Edits to a nanobody against OLC1v1007935C1

The target was OLC1v1007935C1 from Oldenlandia corymbosa var. corymbosa: MTCFTPNSVTITLILIIRLWCGFVNSTPNTTIDKEVCSGGTYLAGDPYTNSVAYVLDEVMINTPYSPGYQYGVFSPFLNSPALGFGGCAQFLSPLECSSCMVAAFNEVLKRCCGYVSGAVILTDCSIGYKDIEPDL

The starting nanobody, numbered sequentially along its chain, was: QVQLVESGGGLVQAGGSLRLSCAASGSTSGLIAMGWYRQAPGKQRDFLAVISVNGNTRYADSVKGRFTISRDNAKNTAYLQMNSLKVEDTAVYYCAAWIFTGDAKAYWGQGTQVTVSS

Computed backbone of the complex, before any changes:
């Protein structure tokens, strides 16, 4: 990527190149491929709310700095344990992974709000949470 | 297609030690955590210990200090070291694995019997 001294023709070519190159790279693709919400529901105020919030925050924050862009964490609370998990495409930079994880975090909260288990798969990253109680 | 194979169960005297192993095989890409549960006759299946791909662990209070979960990332294998065993630890021990490839799925082993005699 090189910066050009702009003129009318140069600015037009740069914009055209940017439109075409925008399909190739530079920002993570946060298009939603899949969402899965399951395992029943819980209400706001349930202690599980704290477990879900904890693991999703940890996953969003730490995935960009984890080996292989893969992260898993358990909530630390005595009751209502949760597992959080996430990952980024290997070709992303840490900044792009972080941006994708923020998008994934917002989507899983929006789409799976109140479900015991939830996951959102974006093209370039994913996030999710699940209870670990043995109800098979 | 993930198979979990538990091993290391058996008969042991109270106060003794036993180490369980659980090997995950098949389509294990996306393995994010493994864990151990147990079920005594007539009881619900109880949580014991879990370990994430990053090494984060969580233990049930009833076994904290006596049981240690660990994993070998290269082999997709989890271990449960059980020390100071009591008759009350007699149960079928089940391995669990969580795999995330588009949704989170839990997989279970067939179980291995642990019997603690006085």
């Amino acid at each position: 990527m090189t910066c050009f001294t702009p003129n009318s023709v140069t600015i037009t070519l740069i914009l055209i190149i940017r439109l075409w190159c925008g399909f190739v790279n530079s920002t993570p693709n946060t298009t939603i491929d899949k969402e899965v919400c399951s395992g029943g529901t819980y209400l706001a105020g349930d202690p599980y709310t704290n477990s879900v919030a904890y693991v999703l925050d940890e996953v969003m924050i730490n995935t960009p700095y984890s080996p292989g862009y893969q992260y898993g964490v358990f909530s630390p609370f005595l009751n209502s344990p949760a597992l959080g998990f996430g990952g980024c495409a290997q070709f992303l930079s840490p900044l792009e992974c972080s941006s994708c994880m923020v998008a994934a975090f917002n989507e899983v909260l929006k789409r799976c709000c109140g479900y015991v288990s939830g996951a959102v798969i974006l093209t370039d990253c994913s996030i999710g949470y699940k209870d670990i109680e043995p109800d098979l | 297609q993930v198979q979990l194979v538990e091993s290391g169960g058996g008969l042991v005297q109270a106060g003794g030690s036993l180490r369980l192993s659980c090997a995950a095989s098949g389509s294990t890409s996306g393995l994010i955590a493994m864990g151990w549960y147990r079920q005594a006759p007539g009881k619900q299946r109880d949580f014991l210990a879990v370990i994430s791909v990053n090494g984060n662990t969580r233990y049930a209070d009833s076994v904290k200090g006596r049981f240690t979960i660990s994993r070998d990332n290269a082999k997709n294998t989890a271990y449960l070291q059980m020390n100071s065993l009591k008759v009350e630890d007699t149960a079928v021990y089940y391995c669990a694995a969580w795999i995330f490839t588009g949704d989170a799925k839990a997989y279970w082993g067939q179980g291995t019997q642990v019997t603690v005699s006085s």

All structures, and every verdict on whether an edit helped, hurt or preserved binding, came from computation rather than measurement.

The first trial made N56R/R58F in CDR2. N56 only grazed target V73 and F74, while R58 hydrogen-bonded to the backbone of target S75, F77 and L78 and rested against P81. Predicted affinity decreased sharply, and the complex could not be modelled reliably. Phenylalanine cannot supply those side-chain hydrogen bonds, and arginine may have been too long for position 56, but either edit could have been responsible.

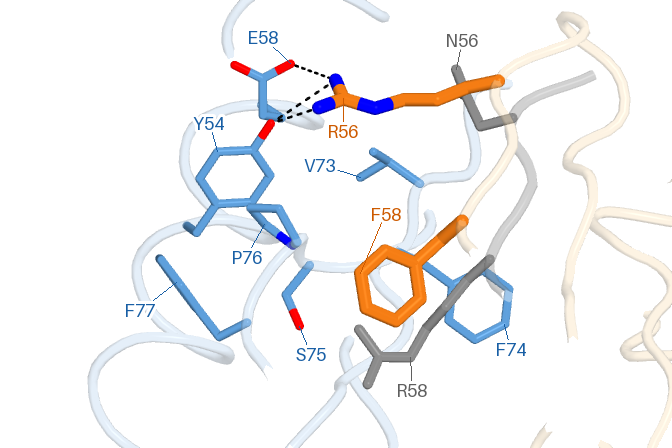
N56R/R58F near target V73, F74, S75 and F77, with old side chains in gray, new ones in orange and target residues in blue. These views use one predicted model apiece and draw its polar contacts as dashes; a bond that most other predictions lack is treated as absent in the text.

Next came G102I/D103Y in CDR3. G102 lightly brushed target K34, V36 and I121, and D103 lay against V36. The predicted effect was strongly negative, with no dependable binding pose. The loop may have lacked room for two larger side chains, or needed glycine's flexibility.

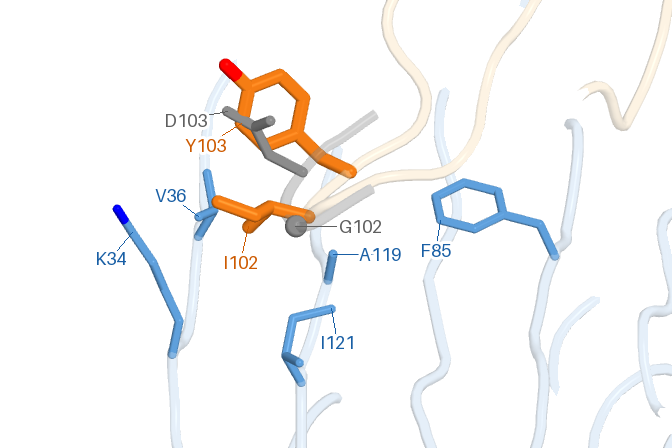
G102I/D103Y near target K34, V36, F85 and I121.

N54Y/W98E altered both loops. N54 in CDR2 contacted target Y71 and hydrogen-bonded to the G72 backbone, while W98 in CDR3 lay against target L83, K130 and I132. There was a large decrease in predicted affinity, and the binder's placement became uncertain. Replacing a broad aromatic ring with a charge beside two hydrophobic residues was plausibly costly, although the tyrosine could also have contributed.

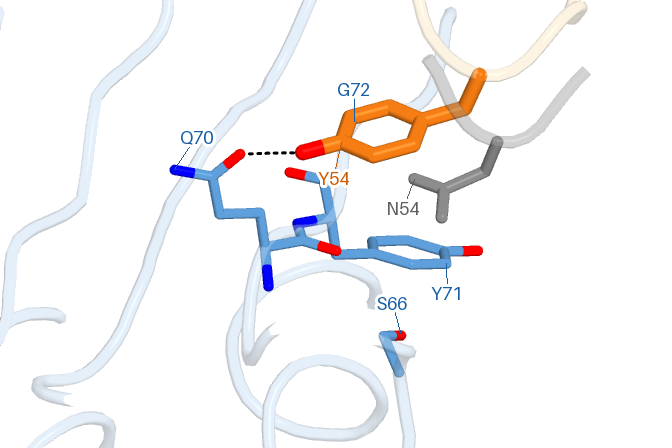
N54Y near target Q70, Y71 and G72.

The fourth trial was N56S alone, at the CDR2 residue that skimmed target V73 and F74. Its predicted effect was negative. Serine made only faint contact with target G72, V73 and F74, and the backbone of binder A104 gained a hydrogen bond to target K130. These contacts did not explain the decline.

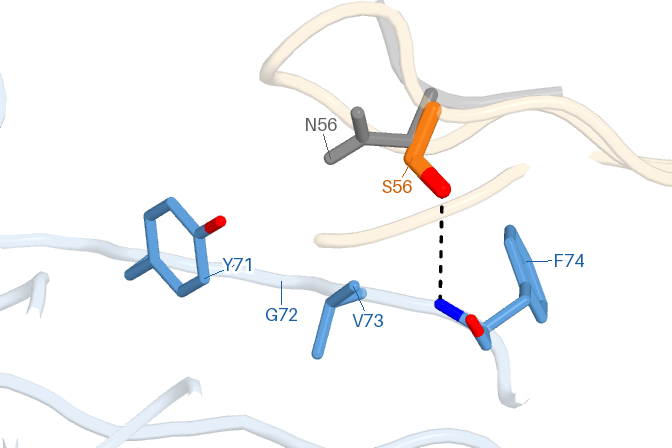
N56S near target G72, V73 and F74.

S52T added a methyl group to a CDR2 serine that hydrogen-bonded to the backbone of target G72 and sat against G72 and F74. Predicted affinity decreased. Threonine kept all these contacts, so the cause was unclear, though its branched side chain may have fitted less comfortably against the target strand.

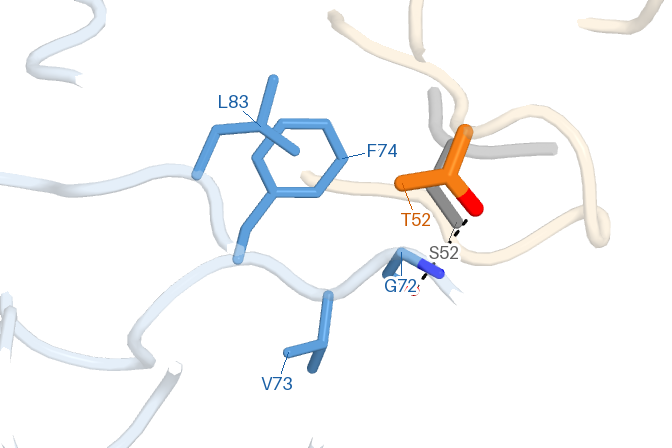
S52T near target G72, V73 and F74.

N54V replaced the asparagine that touched target Y71 and bonded to the G72 backbone. The predicted effect was neutral, and the starting design remained the incumbent. Valine kept the Y71 contact but gave up the hydrogen bond. Binder I32 shifted from target L83 to G72, binder N56 and R58 settled against target F74, and binder F100 left target S126. Either the bond mattered little or the new packing compensated for it.

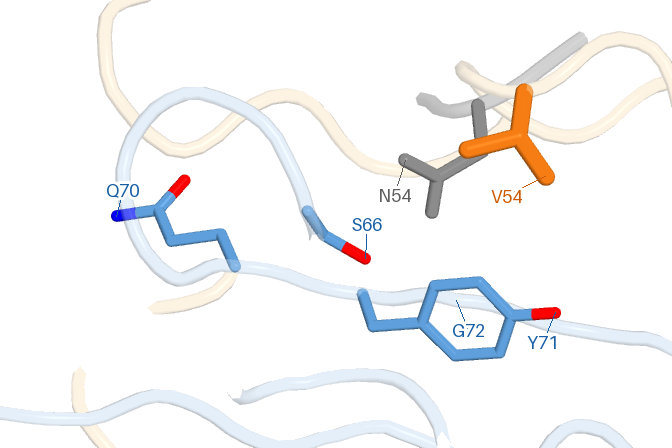
N54V near target Q70, Y71 and G72.

In S52G/N56D, the edits fell on the serine that engaged target G72 and F74 and the asparagine at the fringe of V73 and F74. Predicted affinity went down. Both new residues merely brushed F74, the hydrogen bond from position 52 disappeared, and binder N54 lost its packing against target Y71. CDR2 seemed to have loosened its hold on this strand, through either edit or both.

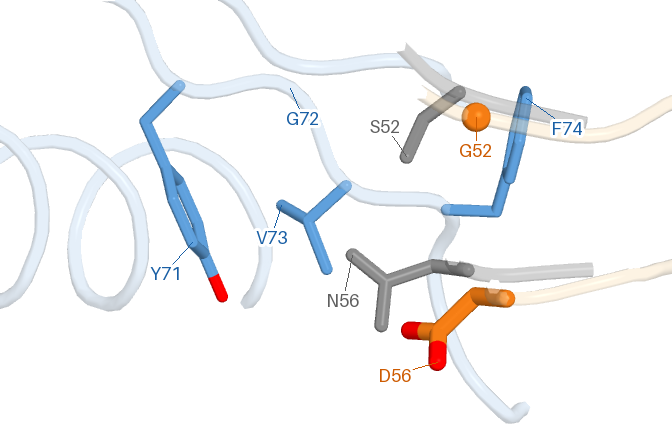
S52G/N56D near target Y71, G72, V73 and F74.

The eighth trial combined N56S/A106R. N56 had marginal contact with target V73 and F74, as did A106 in CDR3 with target K130. Predicted affinity increased, and this design became the incumbent. R106 hydrogen-bonded to the backbone of target I132 and E133 and formed a salt bridge with D135. S56 now rested against V73 and bonded to the F74 backbone. Binder F100 reached target G87 and the A104 backbone bonded to target K130, while binder I32 left L83. Since N56S alone had been unfavorable, the gain probably depended on the arginine, whose long, positive side chain suited an acidic loop with accessible backbone.

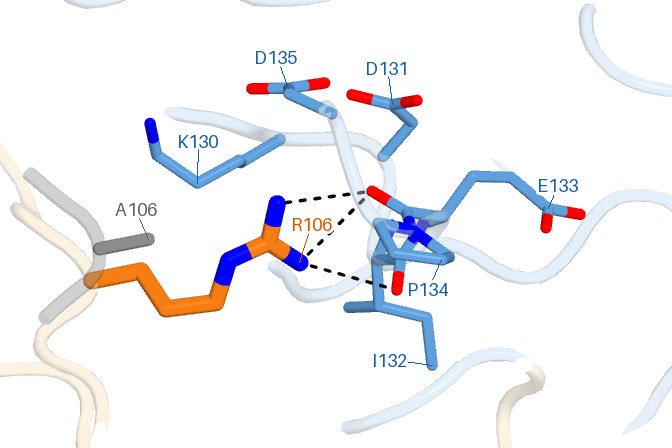
A106R near target I132, E133 and D135.

G30Q/N54Y followed. G30 in CDR1 scarcely reached target Q70, and N54 still engaged Y71 and the G72 backbone. The predicted effect was heavily negative, leaving no trustworthy model of the complex. Tyrosine at 54 had now accompanied two such results while valine had been tolerated, suggesting limited room beside Y71. It was never tested alone, however, and losing the glycine may also have mattered.

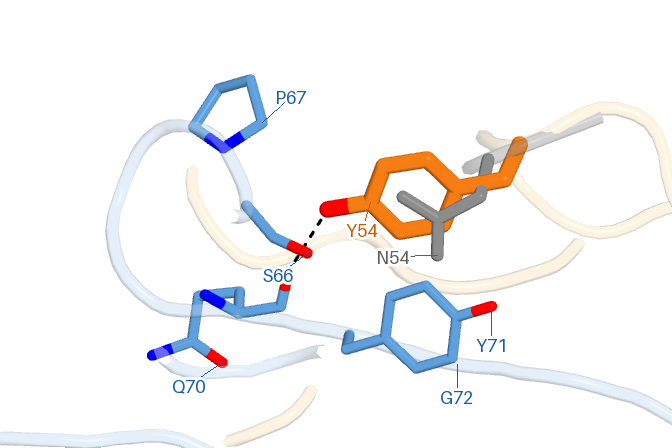
N54Y near target P67, Q70, Y71 and G72.

G30E/R106K changed the same glycine beside target Q70, along with the arginine that held the I132 and E133 backbone and D135. The result was a decrease in predicted affinity. E30 gained a hydrogen bond to Q70. K106 kept the salt bridge and the E133 bond but not the I132 bond, and binder R45 lost contact with target L136. Lysine may not have matched arginine's capacity to bond in several directions, though the glutamate could equally have carried a cost.

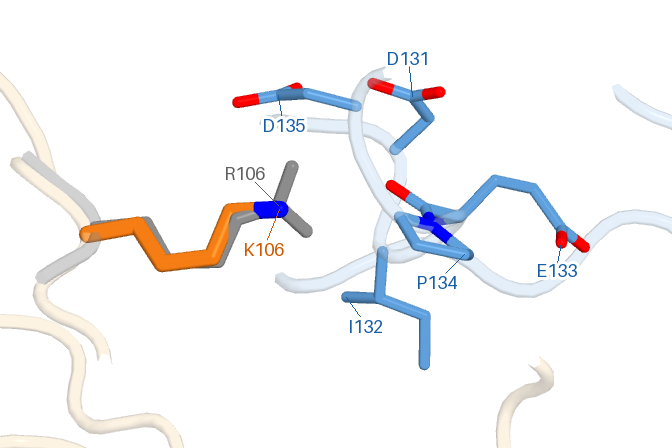
R106K near target I132, E133 and D135.

I32L/A104P edited a CDR1 residue and a CDR3 residue that both leaned on target F85, with the A104 backbone also bonding to target K130. Predicted affinity decreased steeply, and no convincing pose emerged. Proline restricts the backbone and lacks an amide hydrogen, so it may have distorted CDR3, while leucine's different branching may have disturbed the fit around F85.

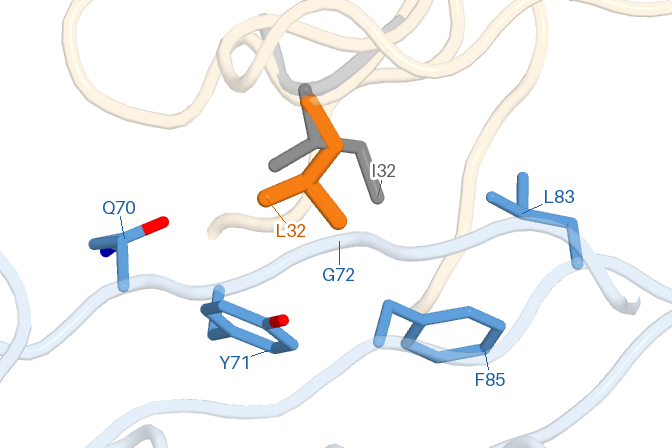
I32L near target G72, L83 and F85.

The twelfth trial was V53R, at a CDR2 position with no consistent target contact. The predicted effect was positive, making this the new incumbent. R53 hydrogen-bonded to target Q70, which suggested that a long polar side chain could reach a partner that valine could not. The gain came despite the loss of binder N54's bond to the G72 backbone, binder R45's contact with target L136 and binder R58's with target P81.

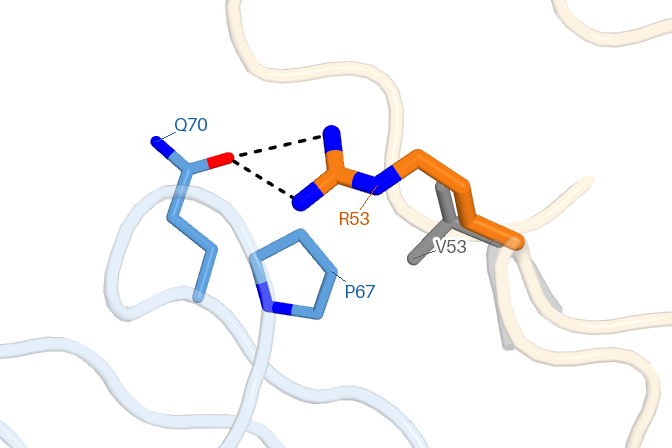
V53R near target P67 and Q70.

T57I/R58A also lay in CDR2. T57 made no lasting contact, whereas R58 now lay against target F74 and L78 and bonded to the backbone of F77 and L78. Predicted affinity increased, and both edits were carried forward. I57 just grazed target S75, and A58 sat against P81. In the binder's framework, F47 gained contact with P81 and K64 with L78. Removing the long arginine may have let this target loop settle closer, an option that the bulky phenylalanine tried earlier would not have offered. Neither edit was tested separately.

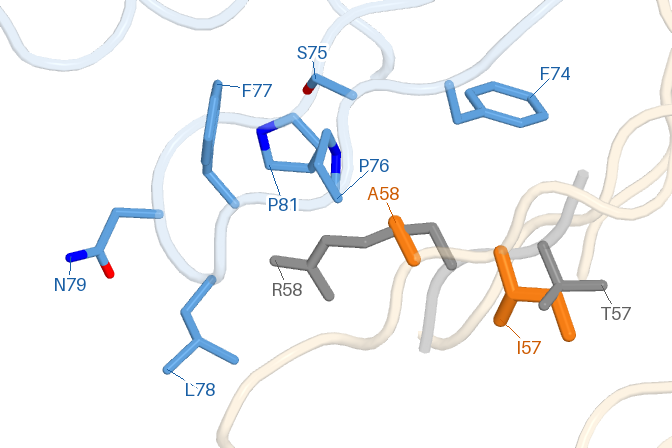
T57I/R58A near target F74, S75, L78 and P81.

G102L added a side chain to the CDR3 glycine, whose backbone by now hydrogen-bonded to target S126. The predicted effect was negative. Leucine kept that bond and met target I121, and binder D103 gained contact with target F85, although binder A58 lost P81. Taken with the earlier isoleucine variant, this hinted that glycine's small size or flexibility was worth more than added hydrophobic contact.

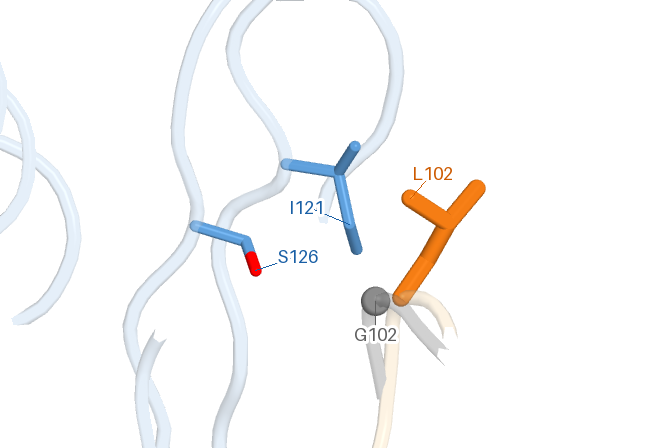
G102L near target I121 and S126.

S56W/R106W replaced the serine bonded to the backbone of target F74 and the arginine bonded to target I132, E133 and D135. Predicted affinity decreased greatly, and the binder could no longer be placed with confidence. Tryptophan could not form the salt bridge at 106 and may have crowded the strand at 56, though the two effects could not be separated.

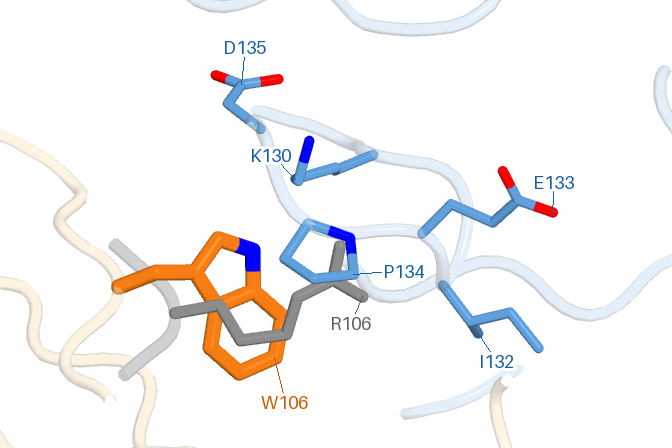
R106W near target I132, E133 and D135.

The best design overall came from the thirteenth trial and carried V53R/N56S/T57I/R58A/A106R. Its predicted affinity was far higher than that of the starting design, and its interface was modelled with confidence.

Its sequence was: QVQLVESGGGLVQAGGSLRLSCAASGSTSGLIAMGWYRQAPGKQRDFLAVISRNGSIAYADSVKGRFTISRDNAKNTAYLQMNSLKVEDTAVYYCAAWIFTGDAKRYWGQGTQVTVSS

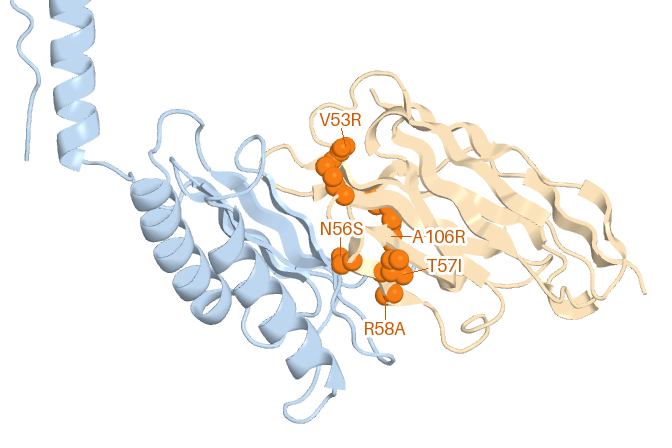
The whole final complex, with the target in pale blue, the binder in pale orange and the side chains that differ from the start as orange spheres.

The predictions favored hydrophobic and aromatic side chains over the target's strands. Binder A33, V50 and W98 covered target F74, with W98 also reaching L83 and I132, while binder I32, F100 and A104 surrounded target F85. Most of these were never edited, so their importance rested mainly on modelled contacts. In the framework, Y37 and R45 met target P134, F47 met P81 and I132, and K64 met L78.

Along target Y71 to F74, the predictions favored compact CDR2 residues: serine at 52, asparagine or valine at 54, and serine at 56, though that last edit was retained only in the company of A106R. Alanine at 58, paired with isoleucine at 57, suited the loop around target P81. Arginine was favored at 106, facing the backbone of target I132 and E133 and the charge of D135, and at 53, although its bond to target Q70 did not persist in the final model.

The predictions argued against replacing binder S52 or G102. With less certainty, because the edits came in pairs, they also disfavored bulky residues at 54, 56 and 58, an acid at 98, proline at 104, and giving up G30 or R106. An added contact did not by itself mean higher predicted affinity.